Biochemist: The target is a bacterial protein annotated as "pathogenicity locus", possibly a single domain of it, and the binder is a nanobody.

Target sequence: MSDLQKIPGIGKSIEQDLFHIGINCIDDLKGKDPELLFIKSCDYKGYQEDRCLLYVFRLAVYYAENEKRDSNKLKWWYWKDYE

Starting nanobody: EVQLVESGGGLVQPGGSLRLSCAASGRSLSISTSAWYRQAPGKGRELVAGISSGGRTLYADSVKGRFTISRDNAKNTLYLQMNSLRPEDTAVYYCAALFIRLGGDDTGISEALDYWGQGTLVTVSS

Predicted starting complex, target first:
Amino acid sequence: MSDLQKIPGIGKSIEQDLFHIGINCIDDLKGKDPELLFIKSCDYKGYQEDRCLLYVFRLAVYYAENEKRDSNKLKWWYWKDYE
Amino acid sequence: EVQLVESGGGLVQPGGSLRLSCAASGRSLSISTSAWYRQAPGKGRELVAGISSGGRTLYADSVKGRFTISRDNAKNTLYLQMNSLRPEDTAVYYCAALFIRLGGDDTGISEALDYWGQGTLVTVSS
């Protein structure tokens, strides 16, 4: 069992999405670009994914890269199309 | 409103090189994640290379070391440099872009890869 499900918003389904694109543990997310992870997931599935998956991937990378974490940033909706 | 137009395809011998261009209009590629896809006859569309808004790249294993994706923000153009071409690289190549949408009212359902070009044919044959 991977440690990926420790990330808020990642259950078994999204864990499998991450496995399919080569992310097997939290450490694998360090330095990754969530936009590219999202595109790779869409390519694997062969159809357009919900944009909420992109938001969860943004949270996942943040989680992996930060040991001290802002509780507001542990909610996937914090990562909606900003900036 | 946003348009992506590919060019640079053609017939090339094995081992040759081509550079594909994707000129974007309507929005700046600097705020997009862009990618090249290809579709060989009778096959599904596959990801070839991607470049994020921040400039990070990824490549399909089959093209790694041979293809280079790049973006010129001043010209609003995405490029794919293809070296050491092989017959299996024969395909229609498509440019695609995912744009960041600030302040969007999301319902949890949206389309990924917001825009696609019409494609440019690359044939690698002796």

Where do they meet?

Structural biologist: On a helical patch bearing target Glu35, Leu36, Phe38, Ile39 and Arg51, flanked by acidic loops. Numbering runs sequentially along each chain, with no antibody scheme. All structures and binding effects here are computed, so experiments might disagree.

Biochemist: The first step is L58W in CDR2, where the leucine rests against target Leu36. Your verdict: tighter, looser or the same?

Structural biologist: Far looser, by prediction. No reliable pose emerges, perhaps because the indole is too bulky for this spot. The starting design remains the incumbent, the best so far, on which the next swap is made.

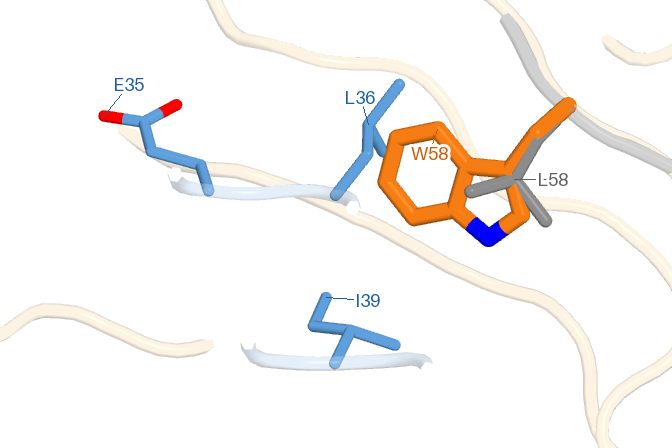
L58W laid onto the earlier pose, with the old side chain gray, the new one orange, and target Glu35, Leu36 and Ile39 blue. Here and below, any dashes link polar atoms that lie close in one sampled model; the text follows the consensus of the predictions, so the two can differ.

Biochemist: Binder Glu111, in CDR3, only grazes target Gln48 and Arg51. Is E111G positive, negative or null for affinity?

Structural biologist: Positive in the prediction, so it joins the incumbent. Glycine makes the same faint contacts. The benefit may come from removing a negative charge near target Glu49 and Asp50.

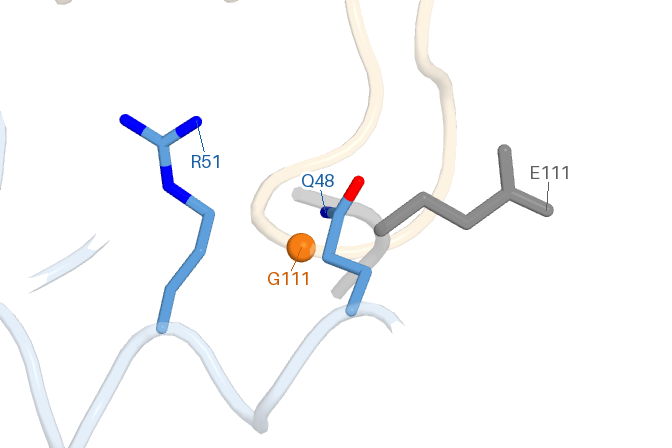
E111G beside target Gln48 and Arg51.

Biochemist: CDR3's Ile100 brushes target Glu35, Arg51 and Asp81. What happens to binding with I100P?

Structural biologist: It is expected to improve, and the swap is kept. Proline settles against target Asp81, while binder Asp106 gains a hydrogen bond to target Tyr55, though it also nears the like-charged Asp81. Proline's ring restricts the backbone and may favor a suitable loop shape.

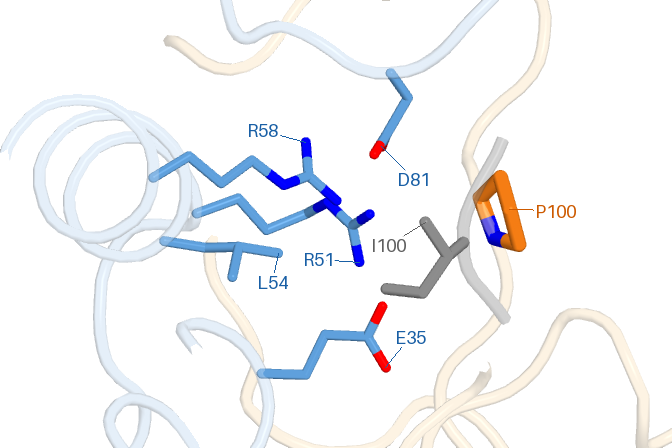
I100P among target Glu35, Arg51 and Asp81.

Biochemist: CDR3's Gly104 hardly reaches target Lys80. Would G104Q make the complex more or less stable?

Structural biologist: About equally stable, as modelled, so glycine stays. Glutamine finds no lasting partner on the target, which probably explains the indifference.

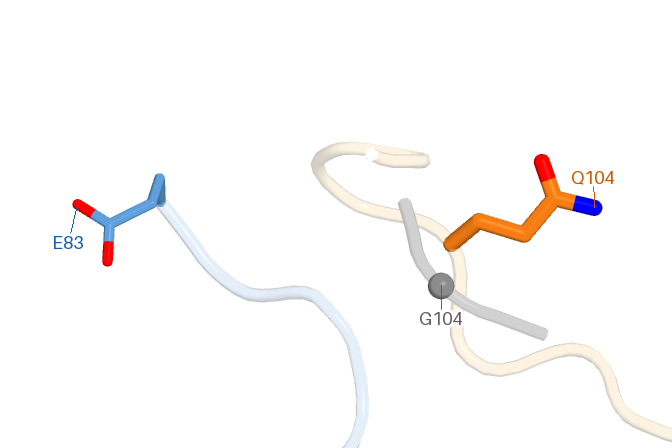
G104Q with target Glu83.

Biochemist: Back to binder Asp106, bonded to target Tyr55 and close to Asp81. Is D106W harmful or helpful?

Structural biologist: Neither, the prediction suggests, and the incumbent stands. Tryptophan lies against target Arg51, but binder Gly111 loses a backbone hydrogen bond to target Glu49. Gains and losses may cancel.

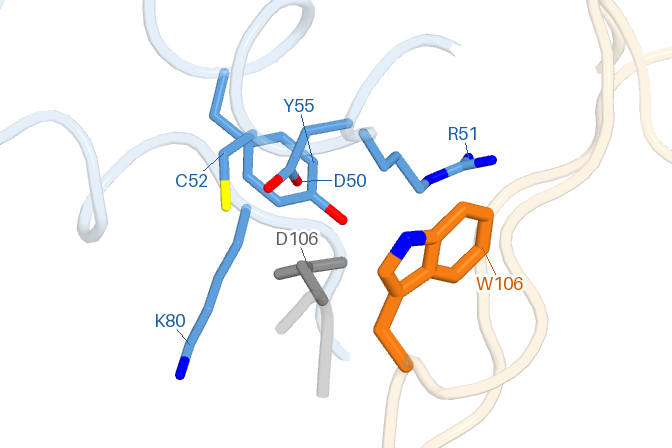
D106W near target Arg51, Tyr55 and Lys80.

Biochemist: In CDR1, Thr33 hydrogen-bonds to target Glu35 and touches Ile39. Does T33A bind tighter, looser or the same?

Structural biologist: The same, roughly, by computation, so threonine stays. Alanine still touches Glu35, without the hydrogen bond. Binder Ser52 and Leu58 lose some packing, while binder Arg27 gains a salt bridge to target Glu83. The hydroxyl seems dispensable, or its loss is offset.

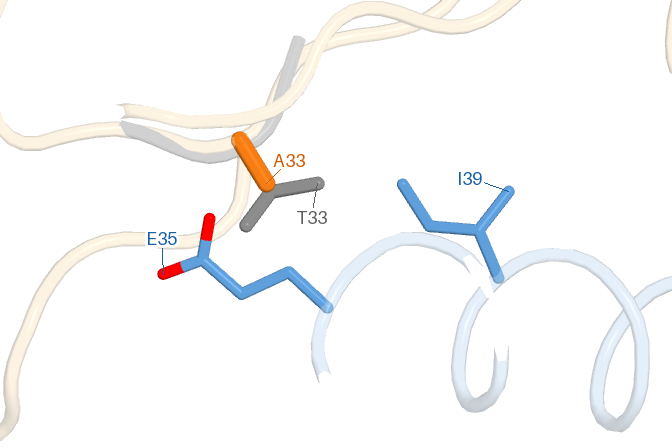
T33A beside target Glu35 and Ile39.

Biochemist: CDR2's Gly50 lightly contacts target Leu36 and Ile39. How do you rate G50S for affinity?

Structural biologist: Strongly negative in the prediction, and it is dropped. The variant has no dependable pose. There may be too little room here for even a small polar side chain.

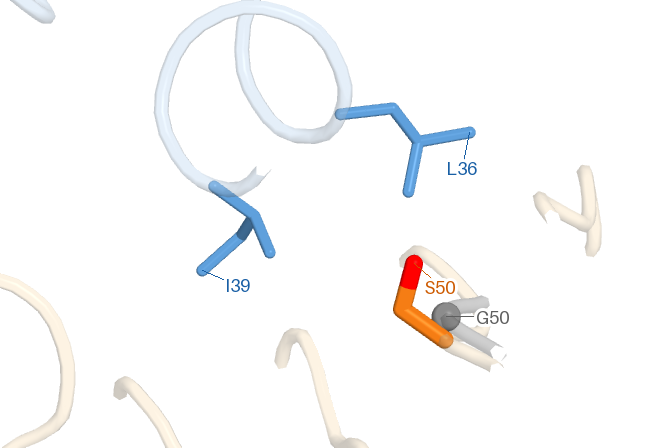
G50S next to target Leu36 and Ile39.

Biochemist: In CDR3, Gly103 skims target Glu83, and Gly111 bonds backbone to backbone with target Glu49. What happens with G103K/G111H?

Structural biologist: Predicted binding improves, making this the incumbent. Lys103 only grazes target Tyr82, while His111 leans on Gln48. Binder Ala112 gains contact with target Phe38 and a backbone hydrogen bond to Gln48, and binder Asp106 leaves target Tyr55 and Asp81. The loop may sit better, but neither swap can be credited alone.

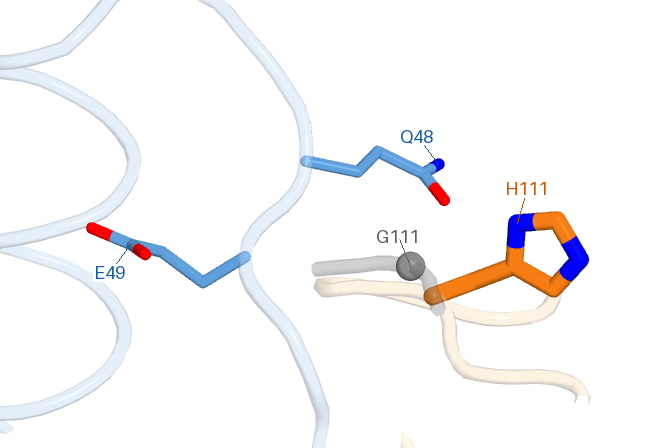
G111H with target Gln48 and Glu49.

Biochemist: Binder Thr33 still holds target Glu35 and Ile39. With T33N, would the complex be more or less stable?

Structural biologist: Much less stable, as computed, so threonine remains. Asparagine bonds to Glu35, but binder Ser53 loses its hydrogen bonds there, and binder Leu58 parts from Ile39. Since alanine is tolerated, the larger amide probably disturbs its neighbors.

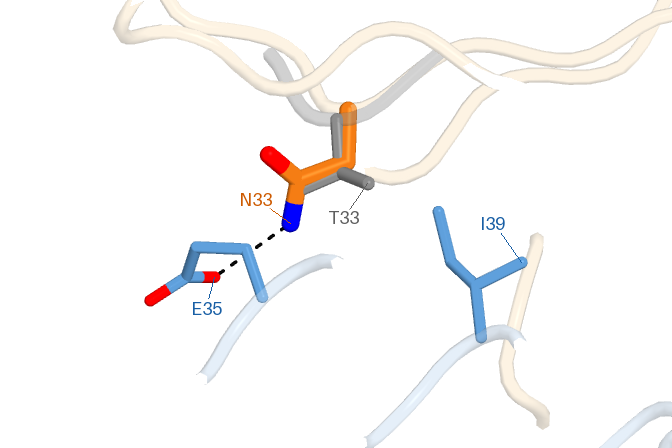
T33N beside target Glu35 and Ile39.

Biochemist: CDR3's Ser110 sits at the fringe of target Glu49, Asp50 and Arg51. Does S110R harm or help?

Structural biologist: Apparently neither, in the model, and it is not kept. Arginine forms a backbone hydrogen bond with Arg51, but no salt bridge to the nearby acids, so its charge seems to go unused.

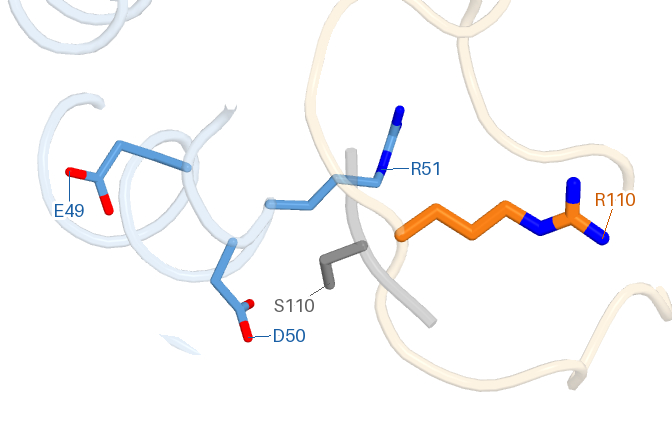
S110R near target Glu49, Asp50 and Arg51.

Biochemist: CDR2's Ser52 hydrogen-bonds to target Asp33 and nestles against Glu35 and Leu36. Your verdict on S52N?

Structural biologist: Far looser, by prediction, so serine stays. Asparagine keeps the bond to Asp33, yet binder Thr33 and Ser53 lose theirs to Glu35. Its extra bulk plausibly pushes that network out of alignment.

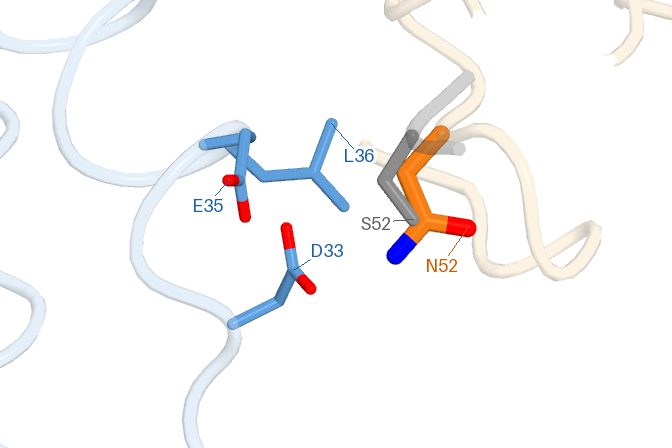
S52N among target Asp33, Glu35 and Leu36.

Biochemist: Binder Ser53 grips target Glu35 through backbone and side chain, while binder Ala112 meets target Phe38, Cys42 and Gln48. Rate S53N/A112M for affinity.

Structural biologist: Strongly negative, as modelled, and the incumbent holds. Asn53 has no stable contact, and binder Thr33 loses its bond to Glu35. Met112 touches target Cys42 and Tyr47 but gives up Phe38 and Gln48. Either enlargement could be responsible.

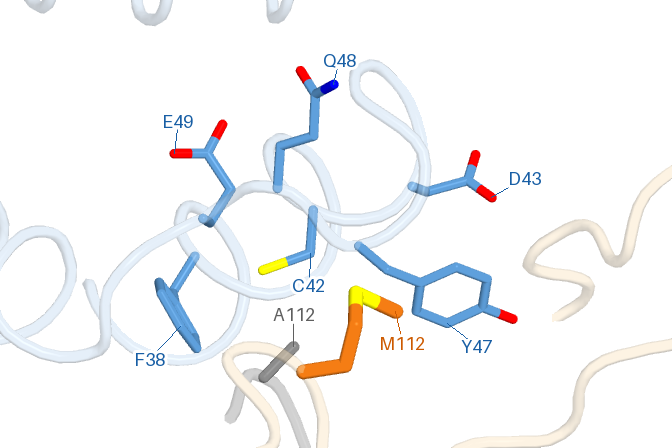
A112M with target Phe38, Cys42, Tyr47 and Gln48.

Biochemist: Return to binder Ser52, the partner of target Asp33. What happens to binding with S52D?

Structural biologist: It is predicted to deteriorate sharply, so the swap is discarded. There is no trustworthy pose to inspect, but a carboxylate would probably be repelled by target Asp33 and Glu35, besides being larger than serine, as asparagine is.

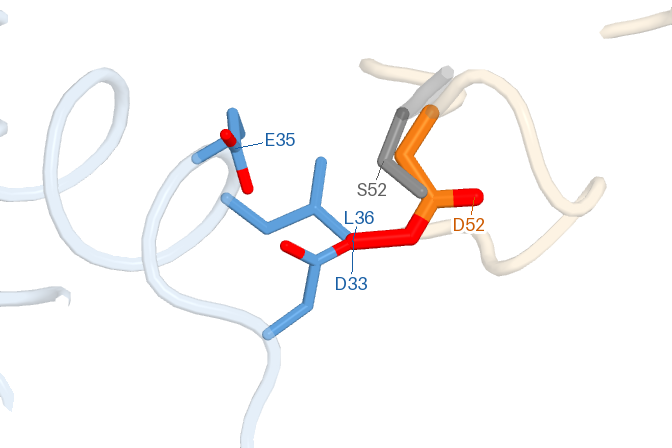
S52D among target Asp33, Glu35 and Leu36.

Biochemist: CDR3's Leu98 lies against target Phe38 and Arg51. Would L98Y leave the complex more or less stable?

Structural biologist: Less stable, by computation, so leucine stays. Tyrosine hydrogen-bonds to target Arg51 and Asp81 and reaches Leu54, but abandons Phe38, and binder Ala112 loses its bond to target Gln48. The new polar contacts apparently fail to repay the lost hydrophobic fit.

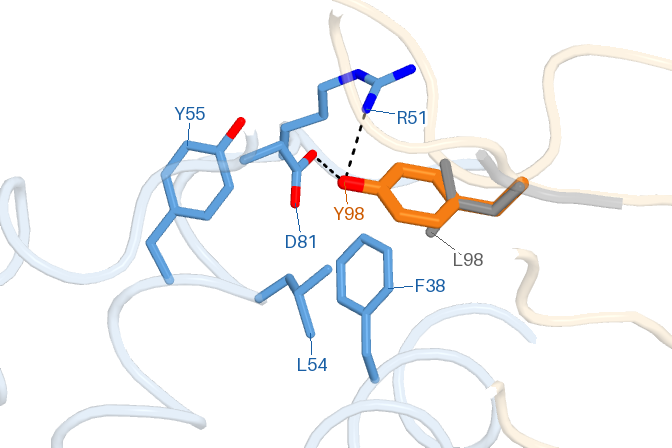
L98Y near target Phe38, Arg51, Leu54 and Asp81.

Biochemist: Next door, binder Phe99 bonds to target Arg51 through its backbone. Is F99L harmful or helpful?

Structural biologist: Neither, as predicted, and phenylalanine is retained. Leucine preserves that bond, though binder Arg101 loses a backbone bond to target Asp81. A main-chain contact presumably has little need of the aromatic ring.

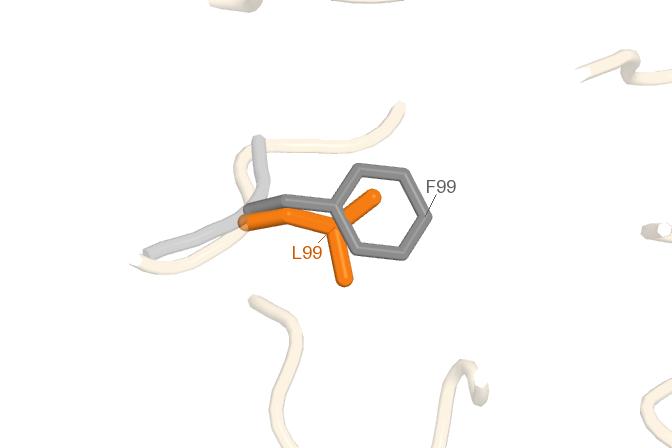
F99L, with no target residue close enough to draw.

Biochemist: CDR1's Ser32 just brushes target Glu35, as binder Ser110 does target Glu49, Asp50 and Arg51. Is S32E/S110A tighter, looser or the same?

Structural biologist: Much looser, in the model, so both serines stay. Glu32 forms a salt bridge with Arg51 but sits near the like charges of target Glu35 and Asp81. Ala110 makes no steady contact, and binder Ala112 loses its bond to target Gln48. Repulsion is a plausible cause, though this step cannot separate the swaps.

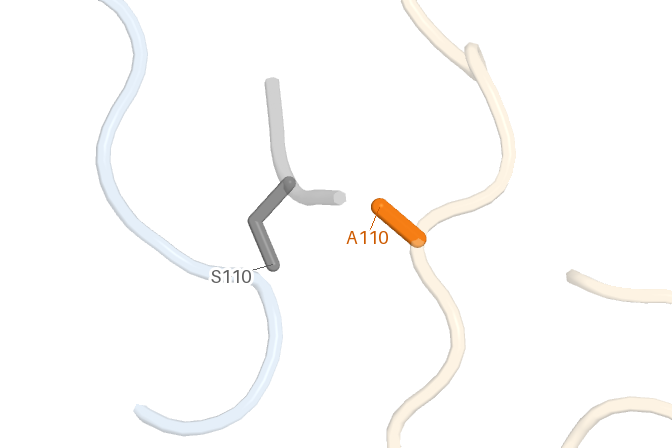
S110A, with the old binder laid onto the new pose and no target residue close enough to draw.

Biochemist: Binder His111 rests on target Gln48. Is H111Y positive, negative or null?

Structural biologist: Most likely null for predicted affinity, so histidine stays. Tyrosine also rests on Gln48, although binder Ala112 loses its contact and hydrogen bond there. Either ring seems acceptable, and like glycine, both avoid glutamate's negative charge.

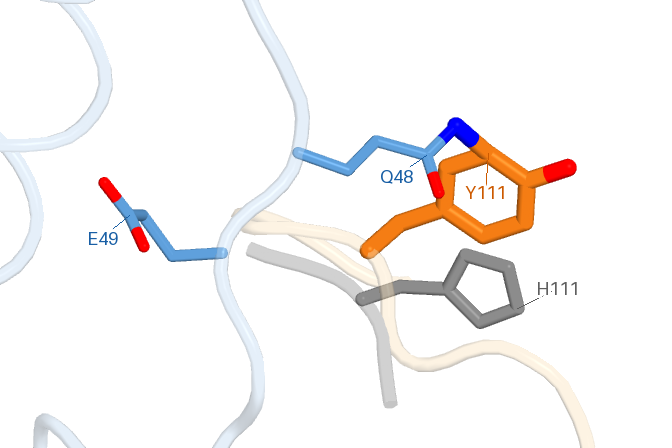
H111Y beside target Gln48 and Glu49.

Biochemist: Which design ranks best overall?

Structural biologist: The one carrying I100P/G103K/E111H relative to the start. Its predicted binding is far better than the starting design's, with moderate confidence in the modelled interface.

Its sequence: EVQLVESGGGLVQPGGSLRLSCAASGRSLSISTSAWYRQAPGKGRELVAGISSGGRTLYADSVKGRFTISRDNAKNTLYLQMNSLRPEDTAVYYCAALFPRLKGDDTGISHALDYWGQGTLVTVSS

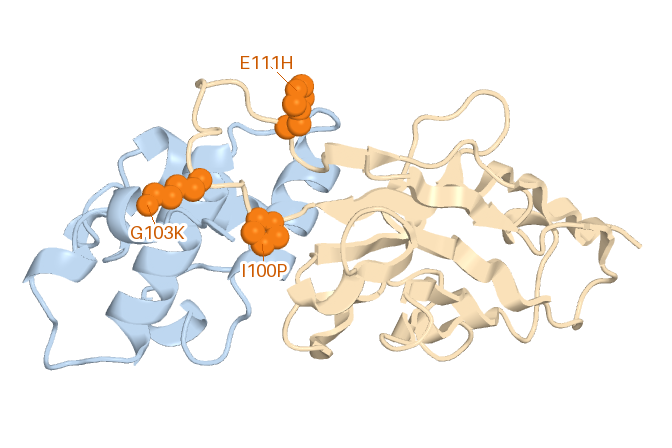
The final complex, with the target pale blue, the binder pale orange and the side chains that differ from the start as orange spheres.

Biochemist: So what does this target want from a binder?

Structural biologist: The predictions favor small residues facing target Asp33 and Glu35: serine at binder position 52, probably also at 53, and threonine or alanine at 33. Around target Leu36 and Ile39, they favor binder Leu58 and Gly50, while framework Leu47, never varied, also covers Ile39.

In CDR3, Leu98 and Ala112 supply nonpolar contact with target Phe38, while the backbone of binder Phe99 and a salt bridge from binder Asp114 hold target Arg51. Proline is favored at binder position 100, as is histidine or tyrosine at 111 in the company of Lys103. Positions 99, 104, 106 and 110 tolerate their individual swaps without benefit.

The predictions argue against asparagine at binder positions 33 and 52, serine at 50, large aromatics at 58 and 98, and negative charge near the target's acids, at 52, 111 and possibly 32. A new hydrogen bond or salt bridge appears to be worth little if the surrounding fit suffers.